Researcher: How does an antibody grip a patch where helical leucines lie among polar and charged side chains, next to a loop with exposed backbone? The target is a bacteriocin immunity protein from Enterococcus.

Its sequence is: MSDLKWYAGGAERKKEAMKLIESLMAELPNEAHLEPLRKMLVSYHEELMKEQSAIPYILSRFNIEVSKVLLDHGITLSEKPAEQLKELSRLSNIRYGY

The starting antibody Fv is: VH: QVQLQESGPGLVKPSETLSLTCTVSGFSISFQLWHWVRQAPGKGLEWLGVILNPGATKYNTPFTSRLTISVDTSKNQFSLKLSSVTAADTAVYYCAREEDKYLAHWGQGTLVTVSS VL: EIVLTQSPDFQSVTPKEKVTITCRASQSIGSELHWYQQKPDQSPKLLIKHASTLQSGIPSRFSGSGSGTDFTLTINSLEAEDAATYYCQQALEMLITFGQGTKLEIK

A model of the two together, with the target as the first chain:
């Protein structure tokens, strides 16, 4: 039982991550200053869909890069998009077992 | 709606570490840009640094060796530690929330005096 | 580092006068220049964002203009309550800097 969640979570983790990214893109205003974030979200959605790398690795890179994009571009999110990113970050952390 | 309040000791001895906490209410701290700014008596505003998440920080160049900004999401707080303080670090310290590269919400500020 | 230089450092002004404060950036920052008012013993308060956009709740006698390296804050009919120190601020390249401040006093 200890390994079931860890090994069985890849496809479920992918499905949930893609839903969160889609929801986040739908919540973002159509404003030019958000373009760096929007491009990053599209790129990771495609990478998750193609699954040419392991899902946990893709999500780990996503968490690092989204933080960098928000910080480097001074992007401020309203409360709902910020909660969606928090949920996305939890997917990466909980599923690793570390 | 968002409210920020600085707290911490008002007196710190030279060579010790200045430690402050900003309590955020009315807004979740996660994935927002939180700043520390200070103002020495009779002087201008000096930006210290910003935090988004653990490991996502940026510090003003003179402070990179002495400054640590951290966040505690369970308490909805972020903190500042400035090591090896001198009298030059005596100032009012403000926490603030960024919106689109400007600081729209500020705490009331807290004076920290570095003195023997 | 982008240096913001304000002028003047200090100005003694008469109520009802038009007051002009300038901020010069050491390199082009587009329109990404913001203005704050700080009254004695208070936190700074945002007045103008993005060079010319008035913050909600700020009186219309305040206005901002400029782009590139040269920016201006204007108070079109000074009120006694406008006695304060004014700061410009930028955040290009993710580093925030403030101008040195301009203190306005009422005669």
């Amino acid at each position: 039982m200890s390994d079931l969640k860890w090994y069985a979570g890849g496809a479920e983790r992918k499905k949930e991550a893609m839903k969160l990214i889609e929801s986040l893109m739908a919540e973002l205003p159509n404003e030019a200053h958000l373009e760096p974030l929007r491009k990053m979200l599209v790129s990771y959605h495609e990478e998750l869909m193609k699954e040419q790398s392991a899902i946990p690795y893709i999500l780990s890179r996503f968490n690092i890069e989204v933080s960098k994009v928000l910080l480097d571009h001074g992007i401020t999110l309203s409360e709902k998009p910020a909660e969606q990113l928090k949920e996305l970050s939890r997917l990466s952390n909980i599923r690793y077992g570390y | 709606q968002v409210q920020l309040q600085e707290s911490g000791p008002g007196l710190v001895k030279p060579s010790e570490t200045l430690s402050l906490t900003c309590t955020v209410s009315g807004f979740s701290i996660s994935f927002q840009l939180w700043h520390w700014v200070r103002q020495a008596p009779g002087k201008g505003l000096e930006w210290l640094g910003v935090i988004l998440n653990p490991g996502a920080t940026k510090y003003n160049t003179p402070f990179t060796s002495r400054l640590t900004i951290s966040v505690d999401t369970s308490k909805n707080q972020f903190s500042l530690k400035l090591s090896s303080v001198t009298a030059a670090d005596t100032a009012v310290y403000y926490c603030a929330r960024e919106e689109d590269k400007y600081l729209a919400h500020w705490g009331q500020g807290t004076l920290v005096t570095v003195s023997s | 580092e982008i240096v913001l230089t304000q002028s003047p450092d200090f100005q003694s002004v008469t109520p009802k006068e038009k007051v002009t404060i300038t901020c010069r950036a050491s390199q082009s920052i587009g329109s990404e220049l913001h203005w704050y008012q700080q009254k004695p013993d208070q936190s700074p308060k945002l007045l103008i964002k993005h060079a010319s956009t008035l913050q909600s709740g700020i009186p219309s006698r305040f206005s901002g203009s400029g782009s590139g390296t040269d920016f201006t804050l204007t108070i079109n009919s000074l009120e006694a309550e406008d006695a304060a120190t004014y700061y410009c601020q930028q955040a290009l390249e993710m580093l925030i800097t403030f101008g040195q401040g301009t203190k306005l006093e009422i005669k």

Modeller: It has to cover the nonpolar surface while giving polar groups hydrogen-bond partners. All structures and binding outcomes here are computed, not measured. Numbering runs sequentially along each chain, not by an antibody scheme, and each variant is compared with the working design, the best so far.

Researcher: What does light-chain M94L do?

Modeller: Predicted affinity is lower. Met94, in CDR-L3, rests against target Gly74, and with leucine the antibody has no reliable placement. A flexible, unbranched side chain may fit that loop more easily.

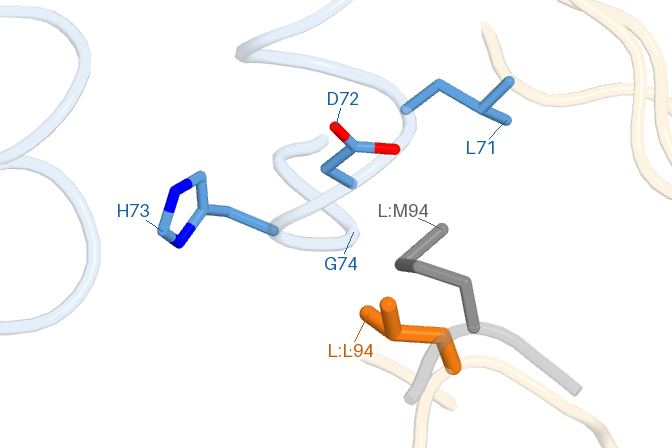
Light-chain M94L, with the old side chain gray and the new one orange, beside target Asp72, His73 and Gly74 in blue. These views use one predicted model apiece and draw its polar contacts as dashes; a bond that most other predictions lack is treated as absent in the text.

Researcher: And heavy-chain L52V, in CDR-H2?

Modeller: The predicted effect is positive, so this becomes the working design. Leucine touches target Ser67 and Leu70; valine keeps both and adds Leu71. Heavy-chain Phe31 now reaches target Val66 and Leu70, and heavy-chain Ser28 hydrogen-bonds to target Lys86. In exchange, heavy-chain Leu33 loses target Leu71, and heavy-chain Asn53 loses its side-chain bond to target Ser67. The shorter residue may let the neighbouring loops settle against the helices.

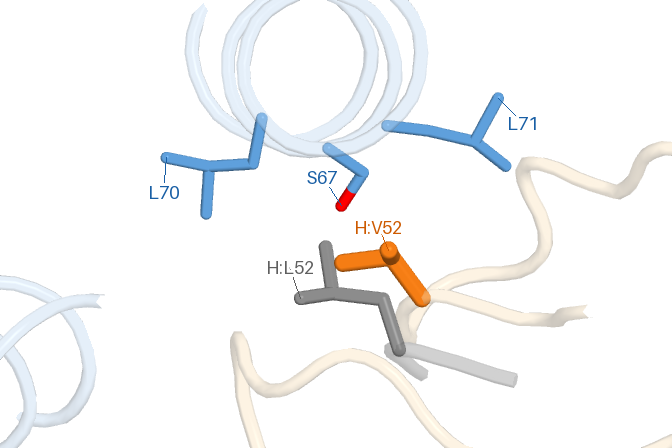
Heavy-chain L52V with target Ser67, Leu70 and Leu71.

Researcher: What about heavy-chain V52L+N53D?

Modeller: Predicted affinity is much lower. In the working design, Val52 covers the target helix and Asn53 bonds through its backbone to target Ser67; the variant yields no dependable complex. Restoring leucine undoes the earlier gain, and aspartate may bring an unpaired charge into the interface, but their shares cannot be separated.

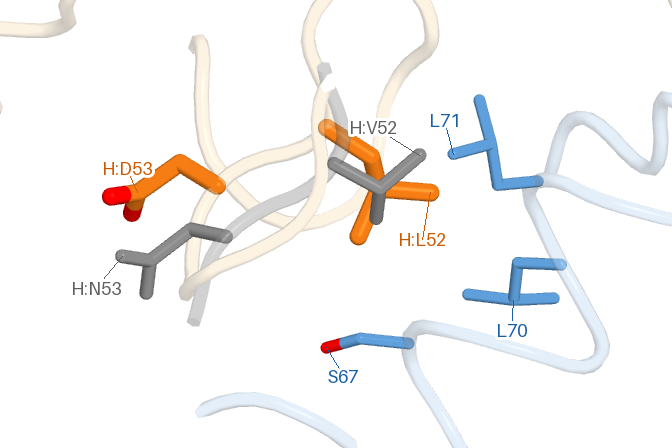
Heavy-chain V52L+N53D with target Ser67, Leu70 and Leu71.

Researcher: How does heavy-chain F31V fare?

Modeller: Its predicted effect is strongly negative. Phe31, in CDR-H1, lies across two target helices, touching Val66 and Leu70 on one and Leu85, Lys86 and Ser89 on the other. With valine the binding geometry is uncertain, plausibly because so short a side chain cannot span that surface.

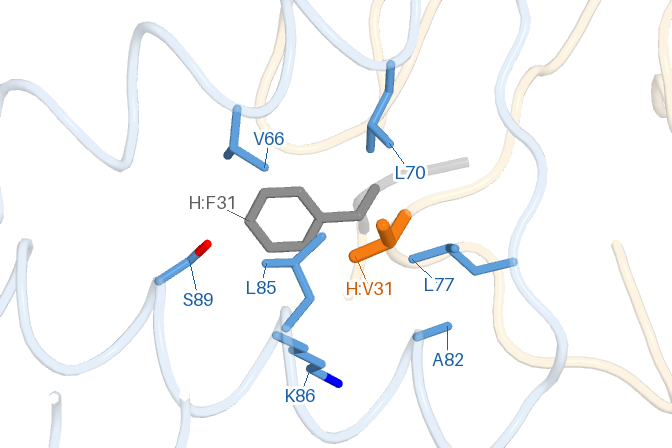
Heavy-chain F31V among target Val66, Leu70, Leu85, Lys86 and Ser89.

Researcher: And heavy-chain F31H?

Modeller: Predicted affinity is about the same, and phenylalanine stays. Histidine retains only the contacts with target Leu70 and Leu85. Set beside valine, this suggests that a flat ring reaching those leucines matters more than hydrophobicity alone.

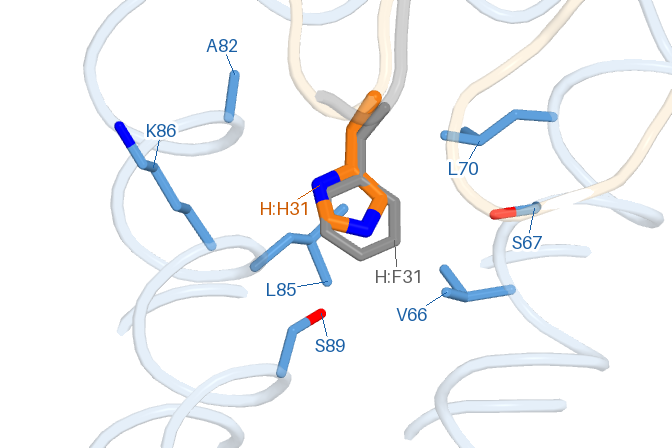
Heavy-chain F31H among target Val66, Leu70, Leu85 and Lys86.

Researcher: What happens with heavy-chain K101R, in CDR-H3?

Modeller: The predicted effect is neutral, so lysine remains. Arginine keeps the contact with target Gly74 and adds a hydrogen bond to the backbone of target Asp72. Nearby, target Leu71 trades heavy-chain Lys58 for heavy-chain Leu33. The new bond may only repay the cost of displacing water.

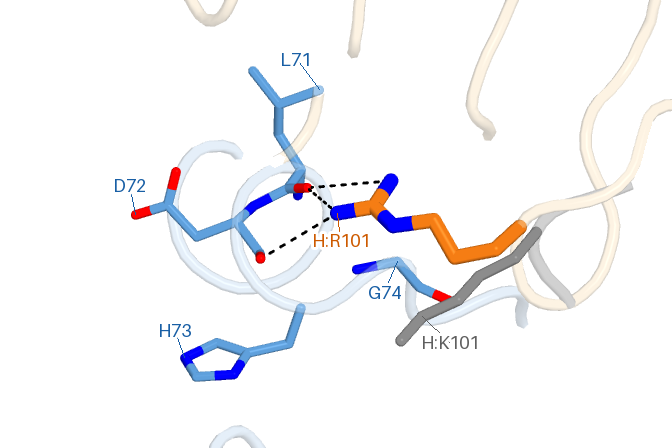
Heavy-chain K101R beside target Leu71, Asp72 and Gly74.

Researcher: What about heavy-chain P54S, in CDR-H2?

Modeller: It leaves predicted affinity essentially unchanged and is not kept. Proline touches target Asn63, whereas serine finds no lasting partner. Heavy-chain Asn53 switches from its backbone to its side chain in bonding target Ser67. The proline contact therefore seems dispensable.

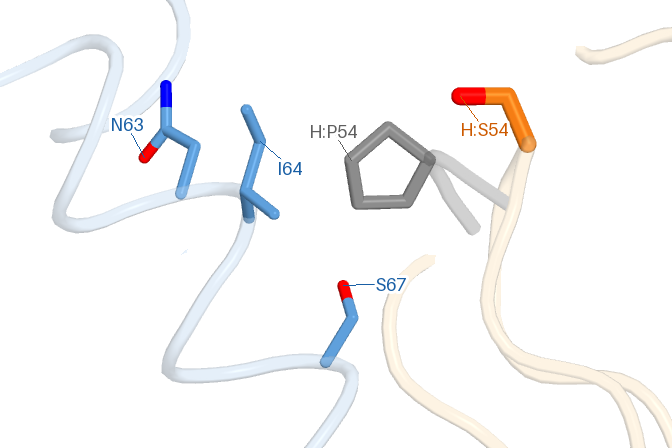
Heavy-chain P54S near target Asn63, Ile64 and Ser67.

Researcher: And heavy-chain V52Y+D100A?

Modeller: Together they give far lower predicted affinity, with no trustworthy bound arrangement. Tyrosine may be too bulky where valine meets target Ser67, Leu70 and Leu71. Asp100, in CDR-H3, bonds to target Thr76 through its backbone, which alanine also has, though losing the carboxylate could reshape the loop. Either mutation could be responsible.

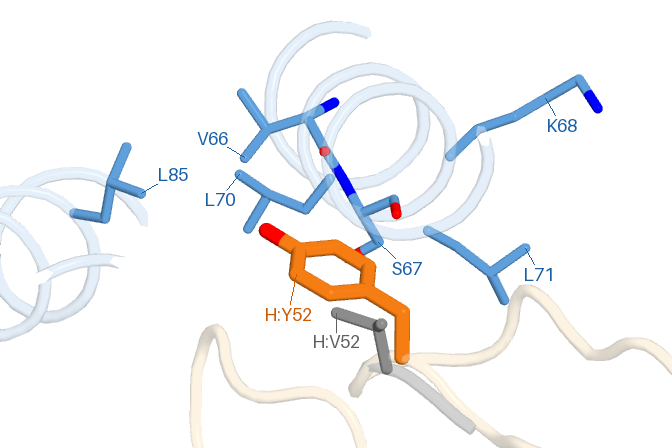
Heavy-chain V52Y, laid onto the earlier design's pose, with target Ser67, Leu70 and Leu71.

Researcher: What does heavy-chain F31L+L33V do?

Modeller: The predicted effect is negative by a wide margin. Leucine removes the ring between the target helices, while valine shortens Leu33, a CDR-H1 residue that only grazes target Leu70, Leu71 and the adjoining loop. The modelled complex is too uncertain to read. Losing the ring is a plausible cause, but it is not isolated here.

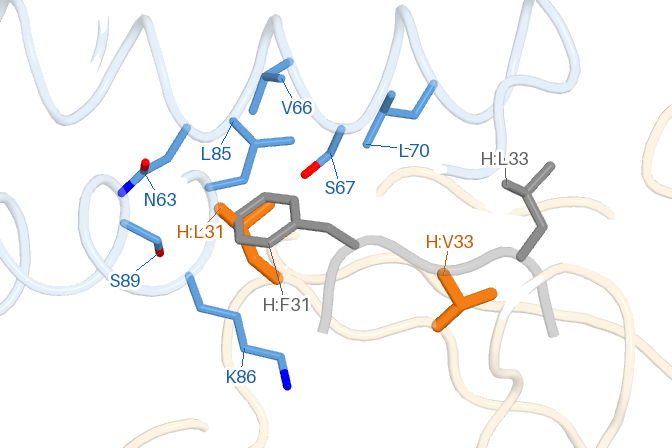
Heavy-chain F31L+L33V with target Val66, Leu70, Leu85 and Lys86.

Researcher: And heavy-chain L33W alone?

Modeller: Predicted affinity is far lower, and no convincing placement emerges. Leucine's light contacts with target Leu70, Leu71, Gly74, Ile75 and Thr76 might look like room to fill, but that corner probably cannot accommodate an indole.

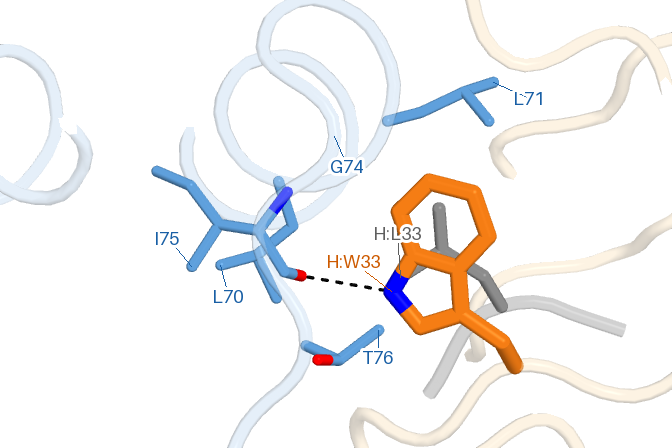
Heavy-chain L33W beside target Leu70, Leu71, Gly74, Ile75 and Thr76.

Researcher: How does heavy-chain P54D+G55V fare?

Modeller: Predicted affinity is much higher, and both mutations enter the working design. Asp54 gives up proline's contact with target Asn63 and has no steady partner. Val55 just brushes target Ser67, where glycine had no lasting contact. Heavy-chain Asn53 regains its side-chain bond to Ser67, but that also happens in the neutral P54S variant, so the contacts do not explain the gain. Replacing proline and glycine changes backbone preferences and may favor a useful CDR-H2 shape.

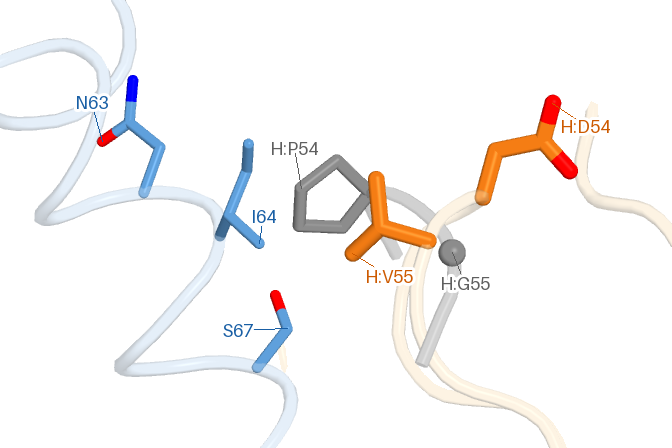
Heavy-chain P54D+G55V near target Asn63, Ile64 and Ser67.

Researcher: What about heavy-chain D54P+E99K?

Modeller: That pair has a large negative predicted effect. The restored proline skims target Asn63, Ile64 and Ser67, and heavy-chain Asn53 loses its bond to Ser67, although heavy-chain Leu33 gains target Leu71. Position 99, in CDR-H3, touches target Thr76 as either glutamate or lysine. Altered loop shape or the shift toward positive charge could account for the loss.

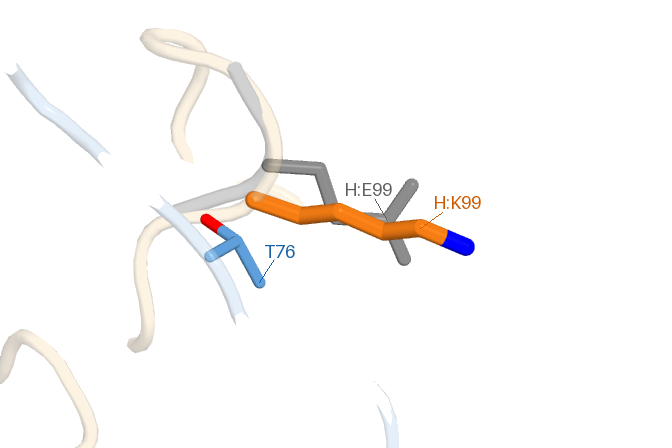
Heavy-chain E99K beside target Thr76.

Researcher: And heavy-chain V52L+E98Q?

Modeller: Predicted affinity hardly moves, so the working design stands. Leucine meets target Ser67, Leu70 and Leu71 as valine does, and heavy-chain Leu33 picks up Leu71. In CDR-H3, Gln98 lies against target Thr76 in place of Glu98's backbone hydrogen bond. Both mutations may be neutral here, or they may cancel.

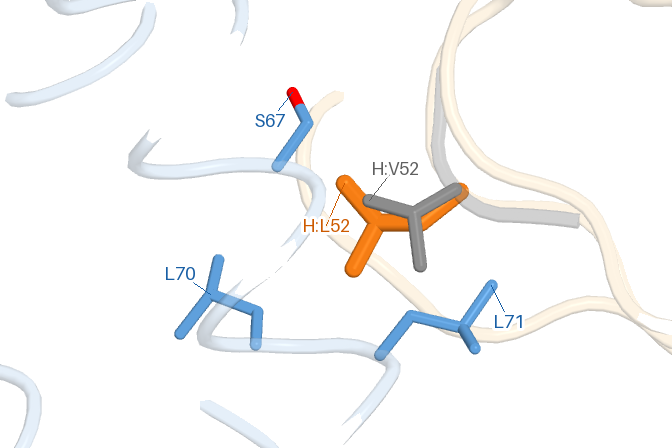
Heavy-chain V52L with target Ser67, Leu70 and Leu71.

Researcher: What happens with heavy-chain F31W + light-chain M94Y?

Modeller: The predicted effect is negative. Tryptophan keeps phenylalanine's partners, adds target Asn63, Ser67 and Ala82, and hydrogen-bonds to the backbone of target Leu85. Tyrosine keeps methionine's contact with target Asp72 but loses Gly74. The cost may lie in the light chain, as with M94L, or in fitting the larger ring. Extra contacts alone do not ensure higher predicted affinity.

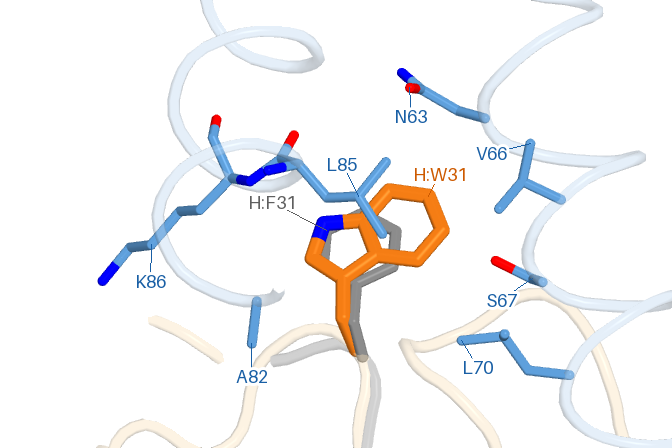
Heavy-chain F31W among target Asn63, Ser67, Leu70, Ala82 and Leu85.

Researcher: What about heavy-chain T57M+E98Q?

Modeller: This variant has higher predicted affinity and becomes the working design. Position 57, in CDR-H2, only grazes target Leu71 before and after. Gln98 again exchanges a backbone hydrogen bond for packing against target Thr76. Methionine may suit the nonpolar neighbourhood, and a neutral amide is cheaper to bury than a carboxylate, but neither mutation can be credited alone.

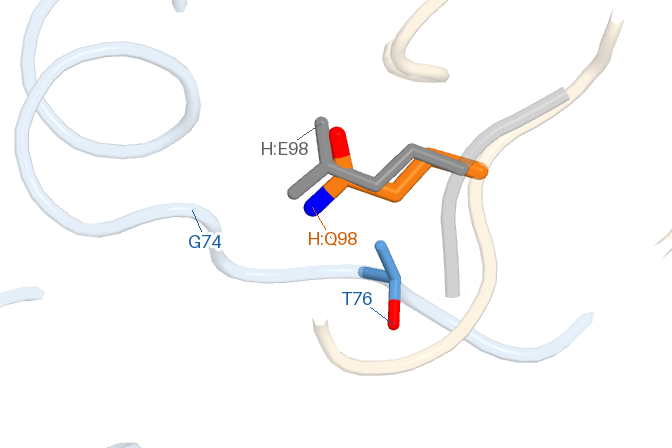
Heavy-chain E98Q beside target Gly74 and Thr76.

Researcher: And heavy-chain L33V+D100I?

Modeller: Predicted affinity is lower. Leu33 now sits against target Leu70 and Gly74, whereas valine scarcely reaches Leu70 and Ile75. Ile100 preserves the backbone bond to target Thr76, but heavy-chain Gln98 and Lys101 lose target Thr76 and Gly74, respectively. Heavy-chain Val52 and Lys58 gain contacts on the target helix, which apparently do not make up for the looser hold on the loop.

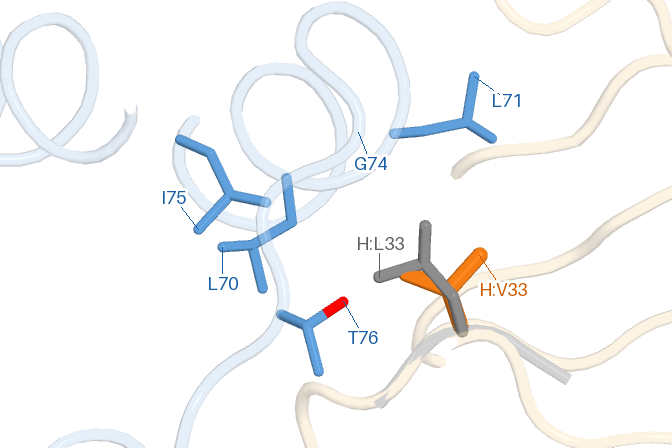
Heavy-chain L33V with target Leu70, Gly74, Ile75 and Thr76.

Researcher: Which design comes out best overall?

Modeller: The one carrying heavy-chain L52V+P54D+G55V+T57M+E98Q, with the light chain unchanged. Its predicted affinity is much higher than the starting design's, and its interface is modelled with confidence.

Its sequence is: VH: QVQLQESGPGLVKPSETLSLTCTVSGFSISFQLWHWVRQAPGKGLEWLGVIVNDVAMKYNTPFTSRLTISVDTSKNQFSLKLSSVTAADTAVYYCARQEDKYLAHWGQGTLVTVSS VL: EIVLTQSPDFQSVTPKEKVTITCRASQSIGSELHWYQQKPDQSPKLLIKHASTLQSGIPSRFSGSGSGTDFTLTINSLEAEDAATYYCQQALEMLITFGQGTKLEIK

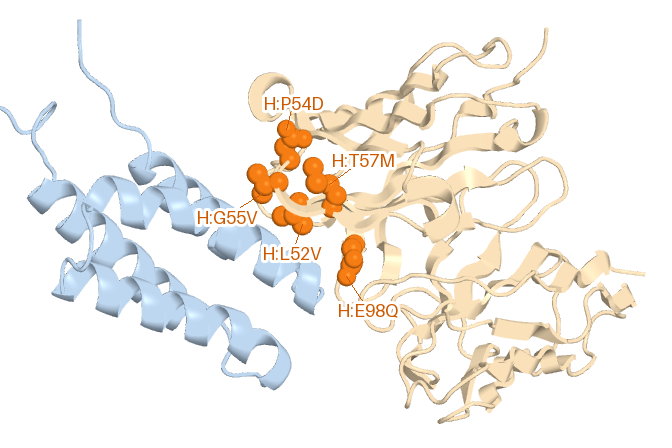
The final complex, with the target pale blue, the binder pale orange and side chains that differ from the start as orange spheres.

Researcher: So what does this target want from a binder?

Modeller: On the helices, the predictions favor a modest aromatic ring at heavy-chain 31, against target Leu70 and Leu85, and an aliphatic residue, preferably valine, at heavy-chain 52, against target Ser67 and Leu71. At the loop, they favor heavy-chain Leu33 and light-chain Met94 beside target Gly74. Hydrogen bonds surround this packing, from heavy-chain Ser28, Gln32, Asn53 and the Asp100 backbone to target Lys86, the Leu77 backbone, Ser67 and Thr76, respectively.

The predictions also favor two heavy-chain pairs that make little direct contact: Asp54 with Val55, and Met57 with Gln98. They argue against valine at heavy-chain 31, tryptophan at heavy-chain 33 and leucine at light-chain 94. Heavy-chain Val33, Tyr52, Asp53 and Lys99 also warrant caution, though each appears only alongside another mutation.